Researcher: The target is a polymerase beta nucleotidyltransferase domain-containing protein from Bacteroidota: MIHRSLQKYLPQMISLFKKHKVKNAYVFGSAVTGNFNEKSDVDFLVNLNEGLDPVDAGEHLWDLADELEELLNRKIDLLTERSLKNPFFIKELSETKVVIYG

The starting binder is a nanobody, numbered sequentially along its chain: EVQLVESGGGLVKPGGSLRLSCAASGFTIDGYNMAWFRQAPGKEREFVSAIHSDGILFYARSVKGRFTISRDNAKNSLYLQMNSLRAEDTAVYYCAAMLLFGGSPNTEHYQYWGQGTLVTVSS

Modelled complex:
Amino acid sequence: MIHRSLQKYLPQMISLFKKHKVKNAYVFGSAVTGNFNEKSDVDFLVNLNEGLDPVDAGEHLWDLADELEELLNRKIDLLTERSLKNPFFIKELSETKVVIYG
Amino acid sequence: EVQLVESGGGLVKPGGSLRLSCAASGFTIDGYNMAWFRQAPGKEREFVSAIHSDGILFYARSVKGRFTISRDNAKNSLYLQMNSLRAEDTAVYYCAAMLLFGGSPNTEHYQYWGQGTLVTVSS
């Protein structure tokens, strides 16, 4: 489901998700739609564990994004599900996102 | 028409405090990720702090513990409480809003910007 060039990094990505208190994670965008190449950003949707202090949560997300960029040698977009407000975008994500952790 | 209008800047002595406000019109901030950036003379615009629509908070390391970002959805406003100000905090401060998802210090991710308010920290 996710592009083959990303599949080999799954164990390391999962390790990073656990490190940064991620409850579950998904990939969306070009990495699952087939228009993915060497220069494509990787779009992640994550949910953090419940009860995190908001500042700690922000630091985890920031560090996670940096560490994913280092691992994958690419630009990363990192979103949280709870920040989504547009019902049409939420519906499109639910139909196309691929679970990678949790 | 979307507008972000900053206020509350001024001259303050080192160690002092200021509270910046950003009033939004033309949209409701409730669904947006809101941020403060700053630009000192001759330098690039840099990230200061952000508050996501889900309440997650981001601070640049240079301001963490001294600055507090907040929002008031009923007043459609974003705030930055700045304590323990230093000369290096002197800059024009900008309010910004991002329609798309993701926390980011990258200015390219923000679609709406205010005109800025000047903060000068000087003896």

Modeller: All structures and binding effects here are computed predictions, not experimental measurements.

Researcher: How does F58M+F101M alter the way the binder recognises the target?

Modeller: Predicted recognition worsens, so the start remains the running best. Binder Phe58 in CDR2 rests against target Gly58, Leu61 and Trp62, and binder Phe101 in CDR3 against target Leu79. The variant has no reliable placement. Flexible methionines may replace the rings poorly, but neither change is isolated.

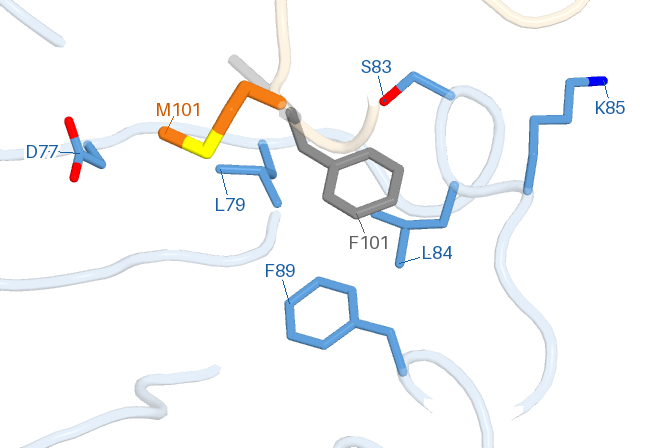
F101M is shown near target Asp77, Leu79 and Phe89, with the old side chain gray, the new one orange and target residues blue. Each close-up shows one of several predicted models, with close polar atoms joined by dashes; the description keeps to bonds found in a majority of the models.

Researcher: Is the effect of D54T on affinity positive, negative, or null?

Modeller: Negative, by prediction. Binder Asp54 in CDR2 hydrogen-bonds to target Thr80 and lies against Arg82 and Ser83. With threonine the binding geometry is uncertain, perhaps because the negative charge beside that arginine is gone.

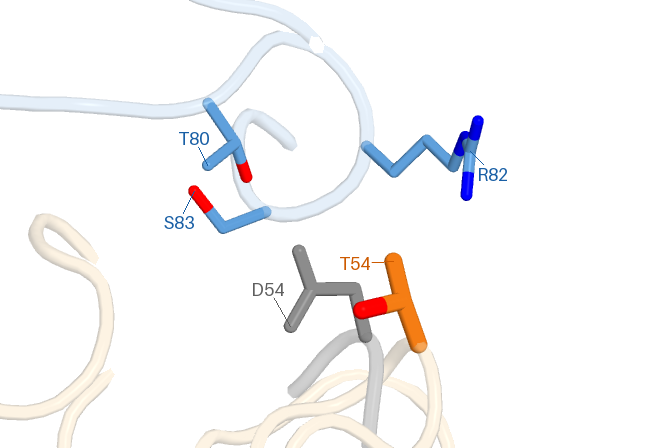
D54T is shown with target Thr80, Arg82 and Ser83.

Researcher: Can the I56V variant out-bind the running best?

Modeller: No, it is predicted to fall far short. Binder Ile56 in CDR2 nestles against Ala57 and Leu61 on a target helix. Valine is one carbon smaller and may underfill that spot, though its placement is unresolved.

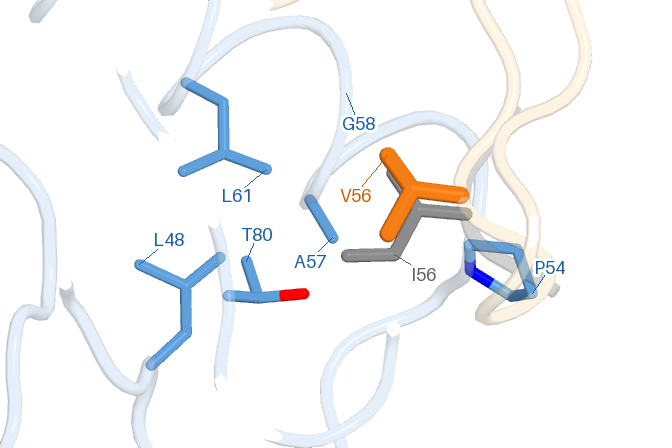
I56V is shown with target Ala57, Gly58 and Leu61.

Researcher: Does F58Y raise, lower, or preserve binding?

Modeller: It lowers predicted binding sharply, leaving no dependable model of the complex. Tyrosine adds only a hydroxyl, so the surface formed by target Gly58, Leu61 and Trp62 may lack room or a partner for that polar group.

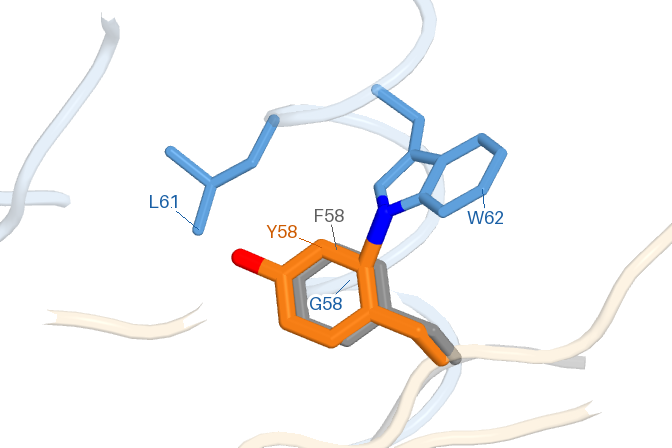
F58Y is shown with target Gly58, Leu61 and Trp62.

Researcher: How does I56F alter recognition?

Modeller: Modelled recognition worsens greatly, and the binder cannot be placed with confidence. Since smaller valine also fares badly, the site at target Ala57 and Leu61 seems to select for shape as well as hydrophobicity.

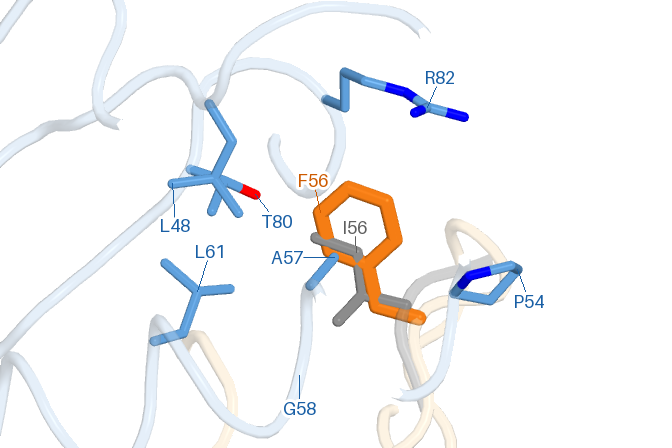
I56F is shown with target Ala57, Leu61 and Thr80.

Researcher: Is the effect of H52Q on affinity positive, negative, or null?

Modeller: Strongly positive in the prediction, making this the running best. Binder His52 in CDR2 has no stable target contact, whereas glutamine hydrogen-bonds to target Thr80 and leans against Ser83. Its flexible amide probably reaches a partner the ring cannot. Binder Phe101 also gains contact with target Asp77.

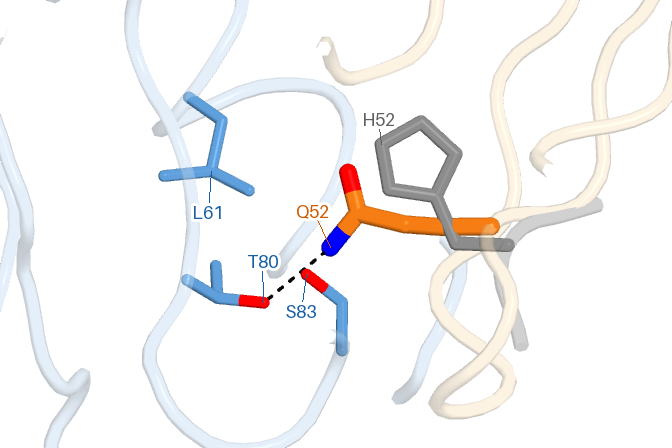
H52Q is shown with target Leu61, Thr80 and Ser83.

Researcher: Can the L99E variant out-bind the running best?

Modeller: Yes, it is predicted to, and L99E is carried forward with H52Q. Binder Leu99 in CDR3 has no persistent target contact, and glutamate only grazes Asn86 in a target loop. The contacts do not explain the gain.

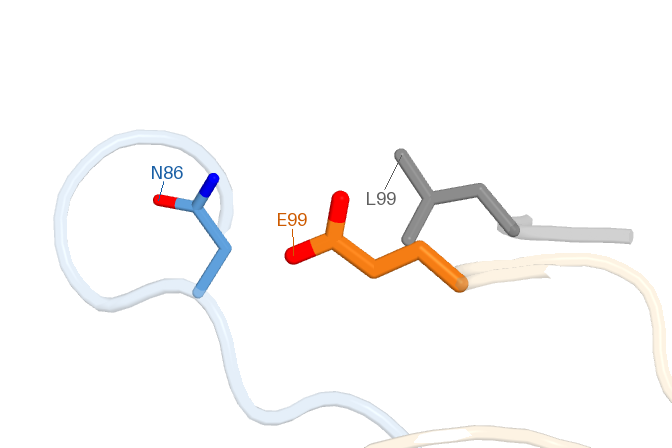
L99E is shown with target Asn86.

Researcher: Does G55V+I56D raise, lower, or preserve binding?

Modeller: It greatly lowers expected binding. In the running best, binder Gly55 brushes target Pro54 and binder Ile56 meets target Ala57 and Leu61; the variant has no trustworthy arrangement. Burying a charge against those nonpolar residues is probably costly, though replacing glycine may contribute.

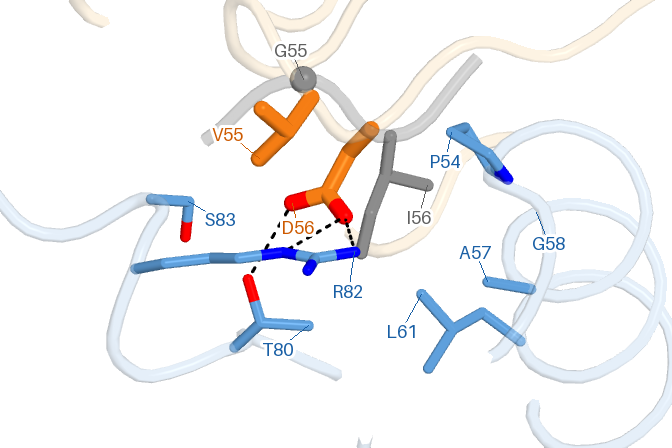
G55V+I56D is shown with target Pro54, Ala57 and Leu61.

Researcher: How does S53N+G103Y alter recognition?

Modeller: Predicted recognition worsens. Binder Asn53 keeps serine's hydrogen bond to the backbone of target Ser83 and adds packing against Ser83 and Lys85. In CDR3, binder Tyr103 lies against target Trp62 and Ala65, but glycine's backbone hydrogen bond to Trp62 disappears. That loss may outweigh the added packing, although the changes cannot be separated.

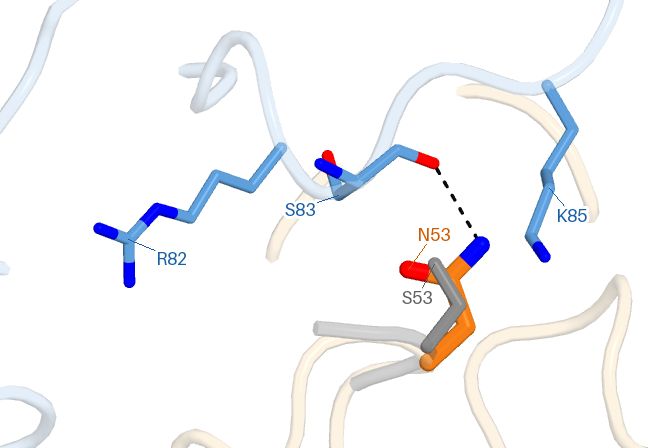
S53N is shown with target Arg82, Ser83 and Lys85.

Researcher: Is the effect of D54R on affinity positive, negative, or null?

Modeller: Strongly negative, as computed, with no settled geometry. The binder aspartate that bonds to target Thr80 becomes a long, positive side chain, which target Arg82 plausibly repels.

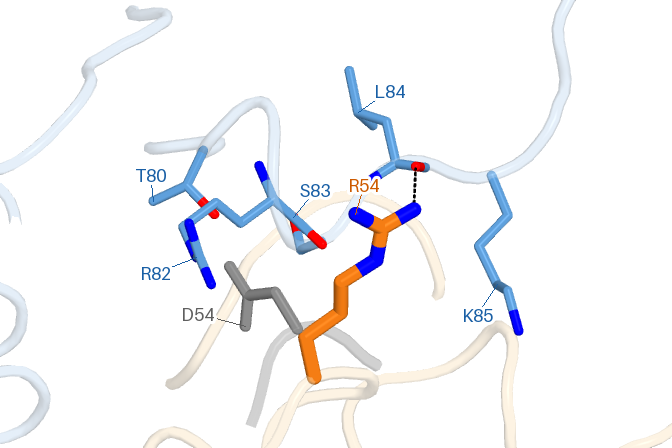
D54R is shown with target Thr80, Arg82 and Lys85.

Researcher: Can the Y59L variant out-bind the running best?

Modeller: No, the prediction is roughly a tie, and the binder keeps Tyr59. Either side chain at this CDR2 position sits against target Val55, suggesting that the contact does not need an aromatic ring.

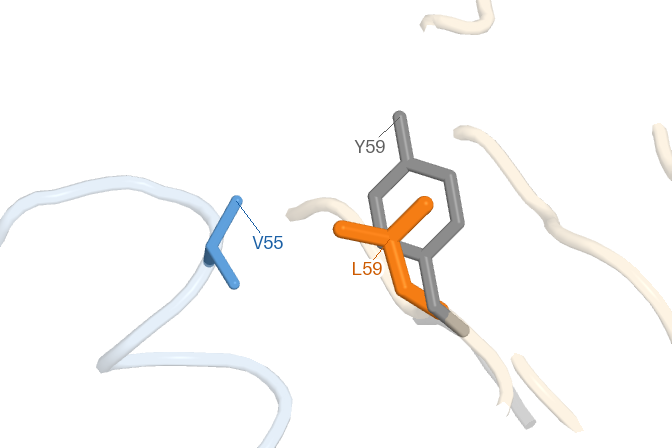
Y59L is shown with target Val55.

Researcher: Does G55L+Y59Q raise, lower, or preserve binding?

Modeller: It lowers modelled binding steeply. Binder Gln59 still meets target Val55, while binder Leu55 trades glycine's slight touch on target Pro54 for contact with Arg82. Binder Ile56 and Pro105 gain contacts with target Thr80 and Trp62, respectively. However, binder Ser53 and Asp54 lose their hydrogen bonds to target Ser83 and Thr80, and the aspartate leaves target Arg82. Leucine may distort the CDR2 turn, but neither change appears alone.

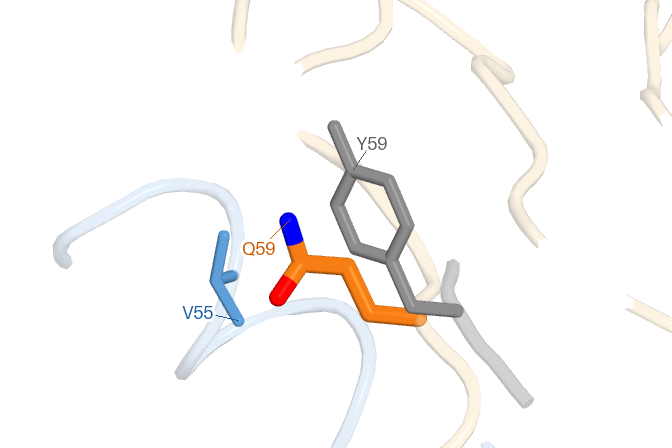
Y59Q is shown with target Val55.

Researcher: How does F101H+G103A alter recognition?

Modeller: Predicted recognition improves, and both changes join the running best. Binder Phe101 lies against Asp77 and Leu79 on a target strand; histidine gives up the leucine contact but hydrogen-bonds to the aspartate. Binder Ala103 retains the backbone hydrogen bond to target Trp62, which binder Pro105 now contacts too. A polar ring plausibly suits the carboxylate better, though the gain belongs to the pair.

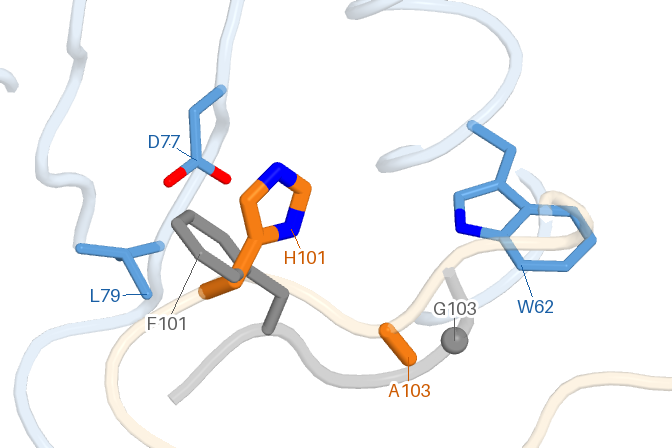
F101H+G103A is shown with target Trp62, Asp77 and Leu79.

Researcher: Is the effect of H101W on affinity positive, negative, or null?

Modeller: The predicted effect is strongly negative. Binder Trp101 spreads across target Phe28, Asp77 and Leu79 but lacks histidine's hydrogen bond to Asp77. A well-placed polar group appears to matter more here than broader contact.

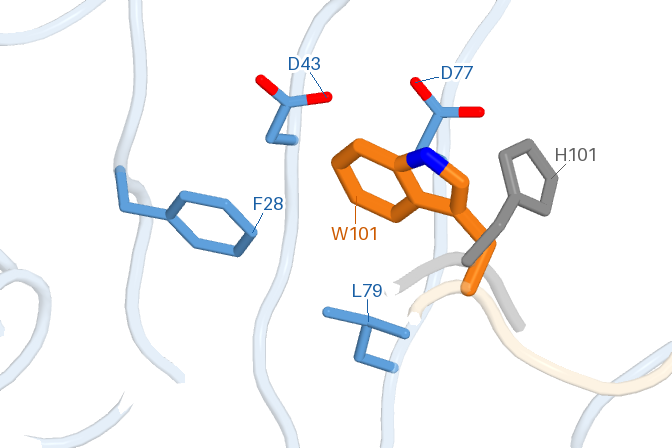
H101W is shown with target Phe28, Asp43, Asp77 and Leu79.

Researcher: Can the L57H variant out-bind the running best?

Modeller: No, its computed binding falls far short. Binder Leu57 in CDR2 covers target Pro54 and Val55, with a hydrogen bond between its backbone and the proline's. Histidine leaves the complex poorly defined, so leucine's nonpolar fit may hold that backbone in position.

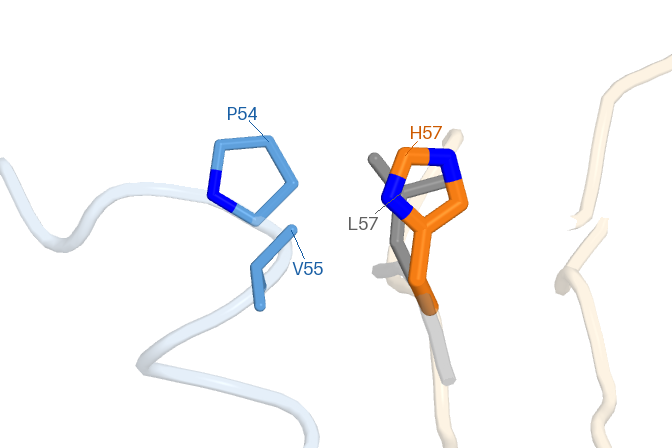
L57H is shown with target Pro54 and Val55.

Researcher: Does Q52I+H101Y raise, lower, or preserve binding?

Modeller: It greatly lowers predicted binding. Binder Ile52 only skims target Thr80 and Ser83, losing glutamine's hydrogen bond to Thr80. Binder Tyr101 contacts target Asp77 and Leu79 without histidine's hydrogen bond. Either loss, or both, could be responsible.

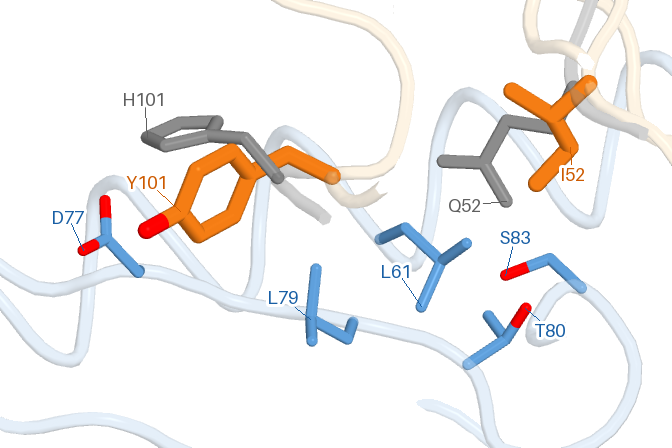
Q52I+H101Y is shown with target Asp77, Leu79, Thr80 and Ser83.

Researcher: How does S53D alter recognition?

Modeller: Modelled recognition becomes far worse. Binder Ser53 hydrogen-bonds to the backbone of target Ser83, while aspartate holds no lasting contact, and binder His101 also loses its hold on target Asp77. Serine and asparagine both make the Ser83 bond and can donate hydrogen, so a donor is probably needed.

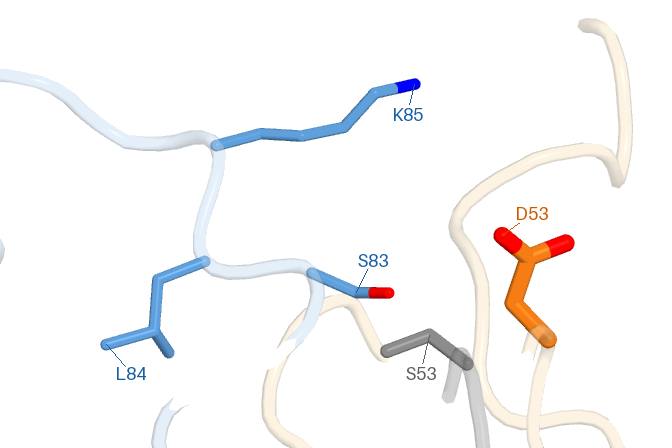
S53D is shown with target Ser83, Leu84 and Lys85.

Researcher: Is the effect of D54F on affinity positive, negative, or null?

Modeller: Strongly negative by prediction, with no convincing bound arrangement. Phenylalanine's side chain can neither hydrogen-bond to target Thr80 nor complement Arg82's charge. Together with the threonine and arginine variants, this suggests a need for aspartate's compact carboxylate.

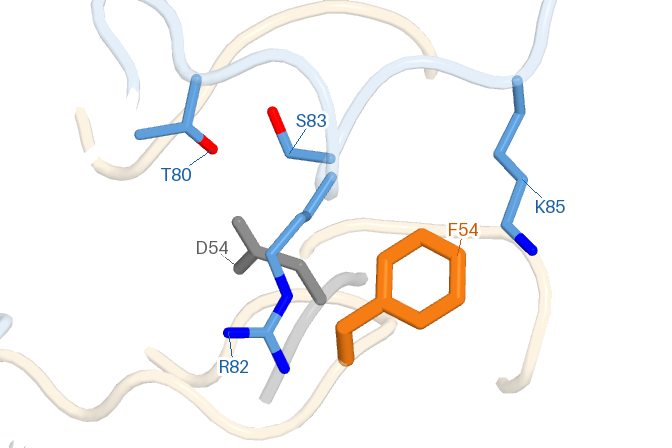
D54F is shown with target Thr80, Arg82 and Ser83.

Researcher: Which design is best overall?

Modeller: The one carrying H52Q+L99E+F101H+G103A, which has a confidently modelled interface and is predicted to bind far better than the start: EVQLVESGGGLVKPGGSLRLSCAASGFTIDGYNMAWFRQAPGKEREFVSAIQSDGILFYARSVKGRFTISRDNAKNSLYLQMNSLRAEDTAVYYCAAMELHGASPNTEHYQYWGQGTLVTVSS

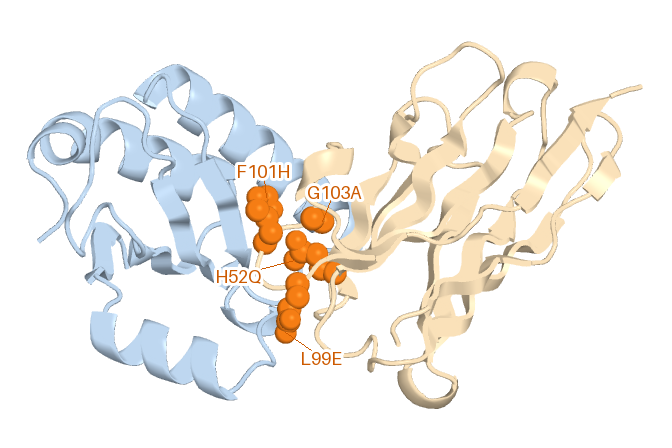
The whole final complex is shown with the target pale blue, the binder pale orange and side chains differing from the start as orange spheres.

Researcher: What does this target want from a binder?

Modeller: The predictions favor a CDR2 with a polar stretch followed by a nonpolar one. Binder Gln52, Ser53 and Asp54 supply an amide, a small donor and a carboxylate for target Thr80, Arg82 and Ser83. Binder Ile56, Leu57 and Phe58 provide closely fitted hydrophobic side chains along the target helix from Pro54 to Trp62, while binder position 59 accepts tyrosine or leucine.

In CDR3, they favor His101 bonding to target Asp77 and, less certainly, a small residue at binder position 103 whose backbone bonds to target Trp62. Binder Glu99 helps for unclear reasons. Other modelled contacts are untested by any change: binder Leu100 with target Phe89, the binder Gly102 backbone with target Asp77, binder Phe47 and Pro105 with target Trp62, and a salt bridge from binder Lys64 to target Glu59.

On the binder, the predictions argue against resizing Ile56, adding polarity at positions 56 to 58, putting an acid at 53, or replacing Asp54. Enlarging Gly55 is also suspect, though seen only in paired changes. Wherever a variant trades hydrogen bonds for extra packing, predicted binding falls.